Mutations in a minibinder against molybdenum cofactor biosynthesis protein B

The target is molybdenum cofactor biosynthesis protein B: MIEVGILTISDKGARGEREDRSGKVIEEIVKKIEGEVKYYRIIPDEEEIIQDELIKAVDKLHLDLILTTGGTGLGKRDVTPEATLAVIEKEVPGISEIIRSESFKQTNRAILSRGVAGIRKKSLIINLPGSPKGVEESLEIILKALPHGIEIIKGEITECAR

The starting minibinder, our first baseline: SERELRRALRRANRYVALWGYGLQKAREEEGASEEELARLREELERLIREARAARTYEEAEAFIRRAREAYAAQKSPTFQRLLRRLQ

Every structure described here, and every gain, loss or tie, is a computational estimate rather than a measurement.

1. Is binding to the target enhanced by the G20V variant? Prediction: No, it is greatly diminished. G20, in the binder's first helix, only grazes target A14, and with valine in its place the binder can no longer be placed reliably on the target. Glycine has just a hydrogen for a side chain, so a likely explanation is that the helix passes too close to this target loop to admit a branched group. We keep G20.

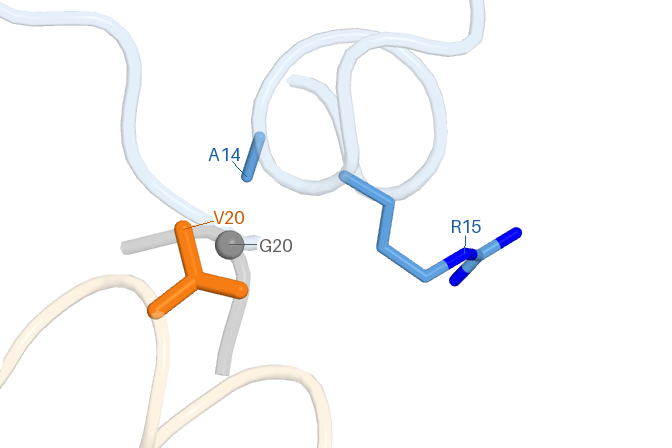
G20V beside target A14 and R15, with the old residue in gray, the new side chain in orange and the target's residues in blue. Throughout, dashed lines are the polar contacts of just the one model drawn; some don't hold up in repeat predictions, and the text doesn't count them.

2. How should the E29D variant rank against the baseline in binding the target? Prediction: About level with it. E29, in binder helix 1, forms salt bridges with target R41 and K56 while lying near the negative charge of target E53. The shorter aspartate holds both bridges and avoids E53, but binder K25 now sits near the positive K56. One like-charge pairing replaces another, which may explain the tie. The baseline is unchanged.

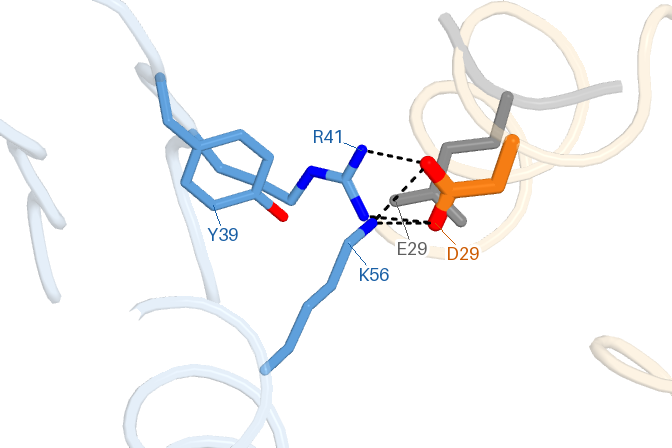
E29D with target Y39, R41 and K56.

3. Does N13A make this a better or a worse binder? Prediction: A worse binder. N13, also in helix 1, makes only glancing contact with target R15, yet the alanine variant yields no dependable model of the complex. Alanine generally suits a helix, and so faint a contact does not explain the loss. Asparagine stays.

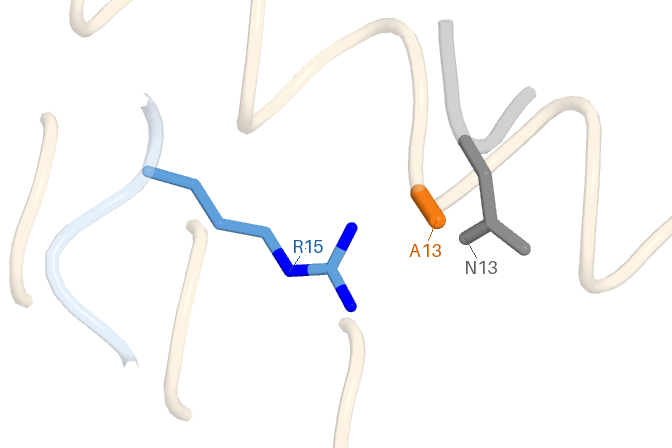
N13A next to target R15.

4. If L44F goes into the binder, is the complex more or less stable? Prediction: More stable. From binder helix 2, L44 makes no lasting contact with the target, whereas phenylalanine rests against target R15. Elsewhere, binder R85 settles against target E48. A flat aromatic ring is a good partner for arginine's long chain and charged tip, and it probably spans a gap that leucine leaves open. L44F joins the baseline.

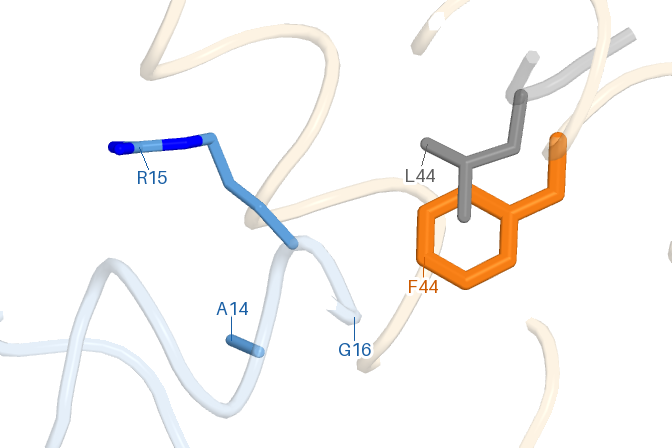
L44F with target A14, R15 and G16.

5. Is the effect of E28W on affinity enhancing, neutral or detrimental? Prediction: Detrimental. E28, in binder helix 1, makes a salt bridge with target R41. Tryptophan lies against that arginine but cannot balance its charge, and the packing of binder Y21 with R41 and of binder R85 with target E48 is lost. An aromatic ring beside an arginine seems a poor bargain when it displaces a charge partner. We retain E28.

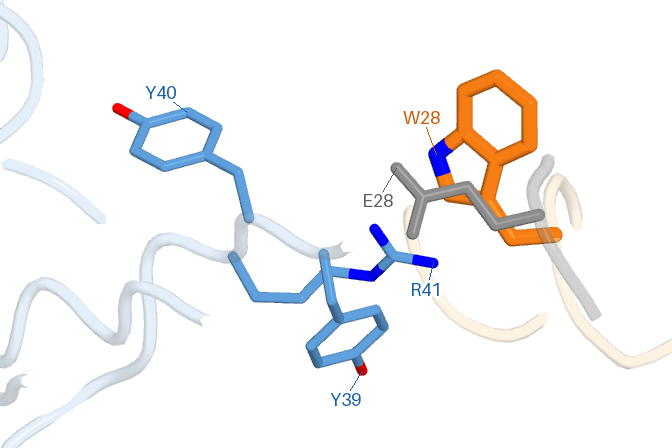
E28W alongside target Y39, Y40 and R41.

6. Does the I48R variant enhance binding to the target? Prediction: Yes, binding is enhanced. I48, in binder helix 2, scarcely reaches target R15, while arginine hydrogen-bonds to the backbone of target R15 and G16. Binder F44 also gains contact with G16, although binder R85 loses both its packing and its salt bridge with target E48. A long side chain with a positive tip plausibly suits this loop's exposed backbone better than a short, greasy one. The baseline now carries L44F+I48R.

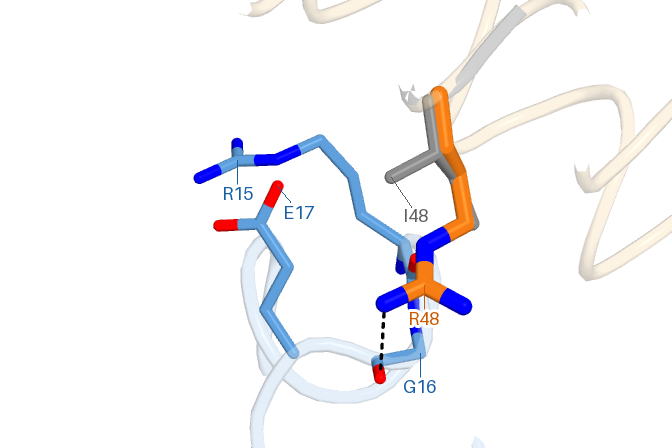
I48R beside target R15, G16 and E17.

7. Where does the R14L variant rank against the baseline? Prediction: Below it. Binder R14, in helix 1, forms a salt bridge with target E46 despite the nearby positive charge of target R77. Leucine removes that like-charge pairing and still touches E46, but gives up the bridge. Binder L18 also loses contact with target E46 and I49, and binder R48 loses its hydrogen bond to target R15. These losses appear to outweigh a restored bridge between binder R85 and target E48, and R14 stays.

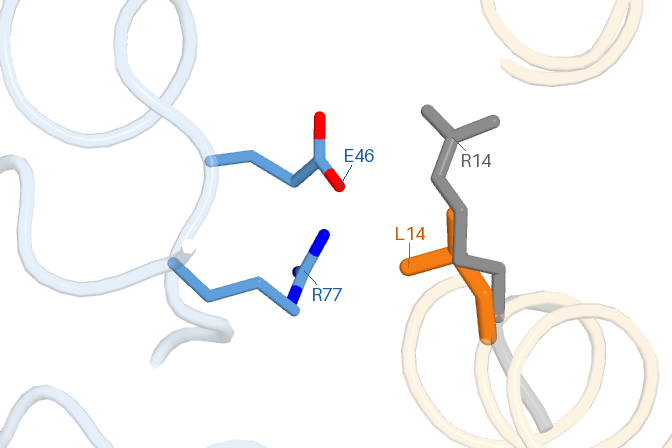
R14L with target E46 and R77.

8. Would you expect a better or a worse binder from R14Y+V16W+K25L? Prediction: A much worse binder. All three positions lie in helix 1. In the baseline, R14 pairs with target E46, V16 leans on target R15, and K25 sits near the like charge of target R41. The variant has no trustworthy bound arrangement. Losing the salt bridge or adding two bulky rings could be responsible, but we cannot assign the blame to any one mutation. None is carried forward.

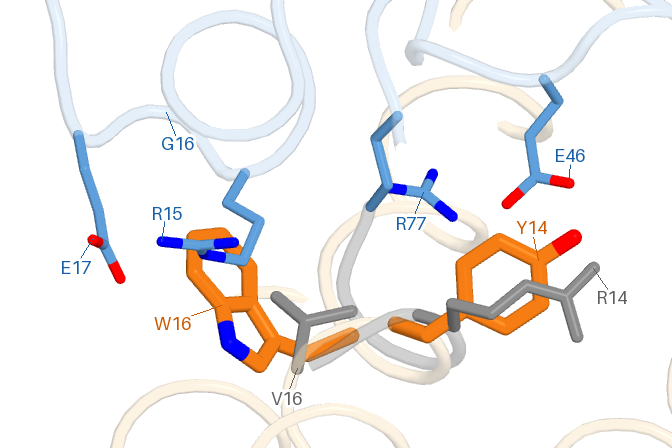
R14Y+V16W from this variant, laid onto the earlier design's pose, with target R15, G16, E17, E46 and R77.

9. With R14K in the binder, does the complex become more or less stable? Prediction: Less stable. Lysine preserves the salt bridge to target E46 and lies against that residue. Binder A17 gains contact with target A14, while binder L18 loses contact with E46. Positive charge alone therefore seems insufficient here. Arginine's longer reach and broad, forked tip may hold E46 in a way that also suits the neighboring packing. The baseline keeps its arginine.

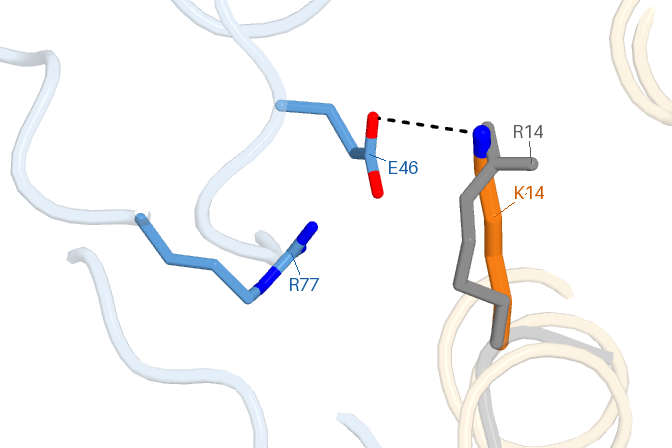
R14K near target E46 and R77.

10. How would you classify the effect of Q24H on affinity: enhancing, neutral or detrimental? Prediction: Detrimental. Q24, in binder helix 1, hydrogen-bonds to the backbone of I42 in a target strand. Histidine instead touches and hydrogen-bonds to target R41. Meanwhile, binder E29 loses its salt bridge to R41 and binder F44 loses contact with target G16. The flexible glutamine amide probably meets the strand in a geometry that the rigid ring cannot copy. Q24 remains.

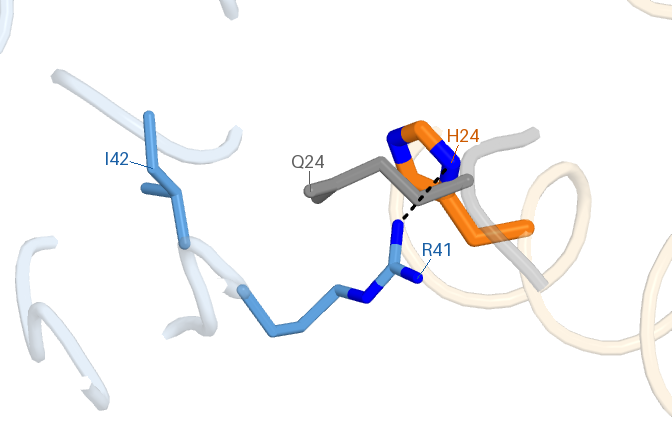
Q24H with target R41 and I42.

11. Is binding enhanced when the binder carries R85L? Prediction: Yes, it is enhanced. In the baseline, R85 reaches from helix 4 to form a salt bridge with target D52. Leucine instead nestles against E48 and I49 on the same target helix, and binder R81 takes over the bridge to D52. Binder R14 also gains packing with target R77, though the contact between binder F44 and target G16 goes. The likely benefit is added nonpolar contact while D52 still has a partner. The baseline becomes L44F+I48R+R85L.

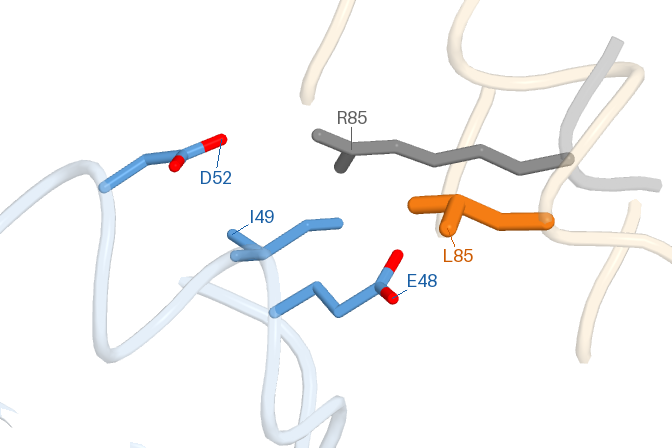
R85L beside target E48, I49 and D52.

12. Should R14E be placed above, below or level with the baseline? Prediction: Far below it. Reversing the charge at binder position 14 swaps its partners: glutamate forms a salt bridge with target R77 and keeps the packing there, but now faces the like charge of target E46. Binder L18 loses contact with target I49. New contacts from binder A17 to target R15 and from binder R81 to target E48 do not compensate. We can infer that pairing with E46 matters more than pairing with R77, and the baseline stands.

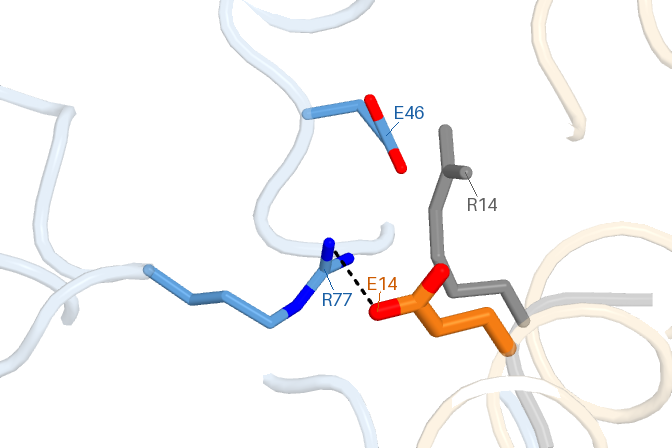
R14E alongside target E46 and R77.

13. Does R14M+V16Y+G20F turn the baseline into a better or a worse binder? Prediction: A far worse binder. Before these helix 1 mutations, binder R14 engages target E46 and R77, V16 rests on target R15, and G20 just brushes target A14. Afterward, no binding mode can be modelled with confidence. Single mutations at positions 14 and 20 have already fared badly, so both are suspects, but the share of each, and of V16Y, is unresolved. We adopt none of them.

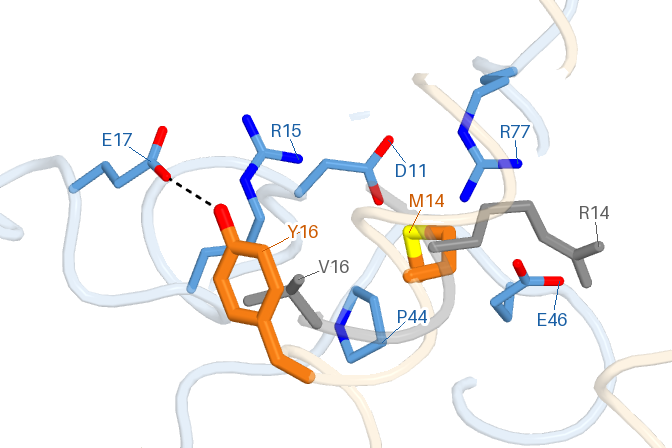
R14M+V16Y from this variant, with target D11, R15, E17, P44, E46 and R77.

14. If we introduce L18H, is the complex more or less stable? Prediction: Less stable. L18, in binder helix 1, fits against target P44, E46 and I49. Histidine keeps the contacts with E46 and I49 but no longer reaches P44. That missing contact need not be the cause, since a polar ring may simply be a poor match for the hydrocarbon surface around I49. The mutation is set aside.

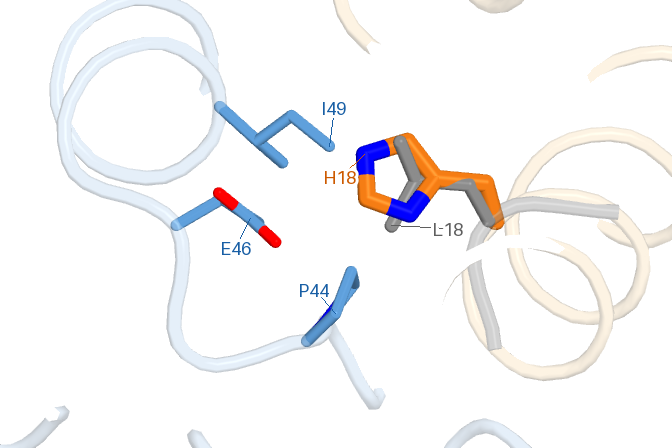
L18H with target P44, E46 and I49.

15. Is L18V+E29D+R81K enhancing, neutral or detrimental for affinity? Prediction: Enhancing. In binder helix 1, V18 keeps leucine's contacts with target E46 and I49 while giving up P44. D29, like the glutamate before it, bridges target R41 and K56 and lies near E53. In helix 4, K81 preserves the salt bridge to target D52. Binder Q24 gains packing with R41, and binder K25 comes near that same positive residue. These modest shifts do not clearly explain the gain. E29D alone is neutral in an earlier baseline and the other two are untested singly, so the credit belongs to the set. All three enter the baseline.

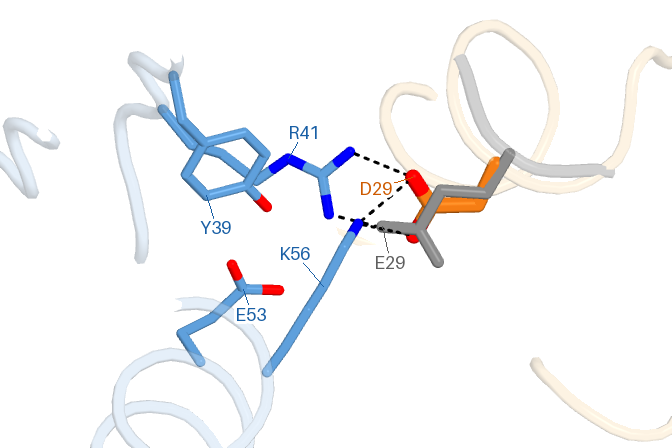
E29D from this variant, with target Y39, R41, E53 and K56.

16. How does the R48K variant rank against the baseline? Prediction: Roughly level with it. Binder R48, in helix 2, hydrogen-bonds to the backbone of target R15, whereas lysine only skims that residue. The tie suggests that this hydrogen bond is dispensable, and that the length or positive charge shared by the two side chains matters more. We keep R48.

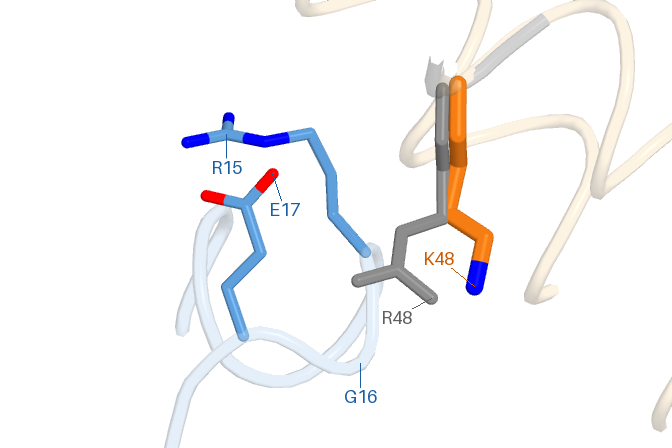
R48K near target R15, G16 and E17.

The best design overall is variant 15, which carries L18V+E29D+L44F+I48R+R81K+R85L and is predicted to bind far better than the starting minibinder.

Its sequence: SERELRRALRRANRYVAVWGYGLQKAREDEGASEEELARLREEFERLRREARAARTYEEAEAFIRRAREAYAAQKSPTFQKLLRLLQ

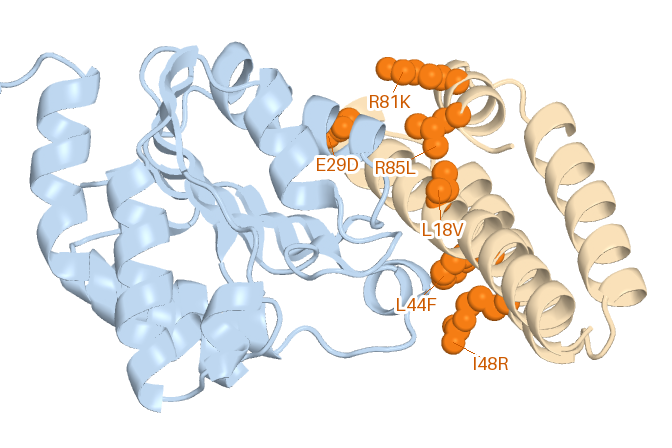
The whole final complex, with the target in pale blue, the binder in pale orange and the side chains that differ from the start as orange spheres.

What, then, does this target want from a binder? The predictions favor an interface carried by helix 1, with specific polar partners along its length: arginine at binder position 14 for target E46, glutamine at 24 for the backbone of target I42, and acidic residues at 28 and 29 for target R41, with 29 also reaching K56. Either glutamate or aspartate serves at 29. Position 18 appears to suit an aliphatic side chain, leucine or valine, against target I49. Binder Y21 lies across target R41, I43, P44 and I49 and hydrogen-bonds to E53, so it looks central, although no variant tests it.

From helix 2, the predictions favor an aromatic ring at binder position 44 against target R15 and a long, positive side chain at 48 beside the same loop. The final model also shows an untested salt bridge from binder R52 to target E17. From helix 4, they favor leucine at 85, which joins binder L82 against target I49, while a basic residue at 81 pairs with target D52.

The predictions argue against replacing binder R14, even with lysine and especially with glutamate. They also disfavor adding bulk at binder G20, trimming N13 to alanine, placing histidine at 18 or 24, and trading the salt bridge at 28 for a large aromatic ring.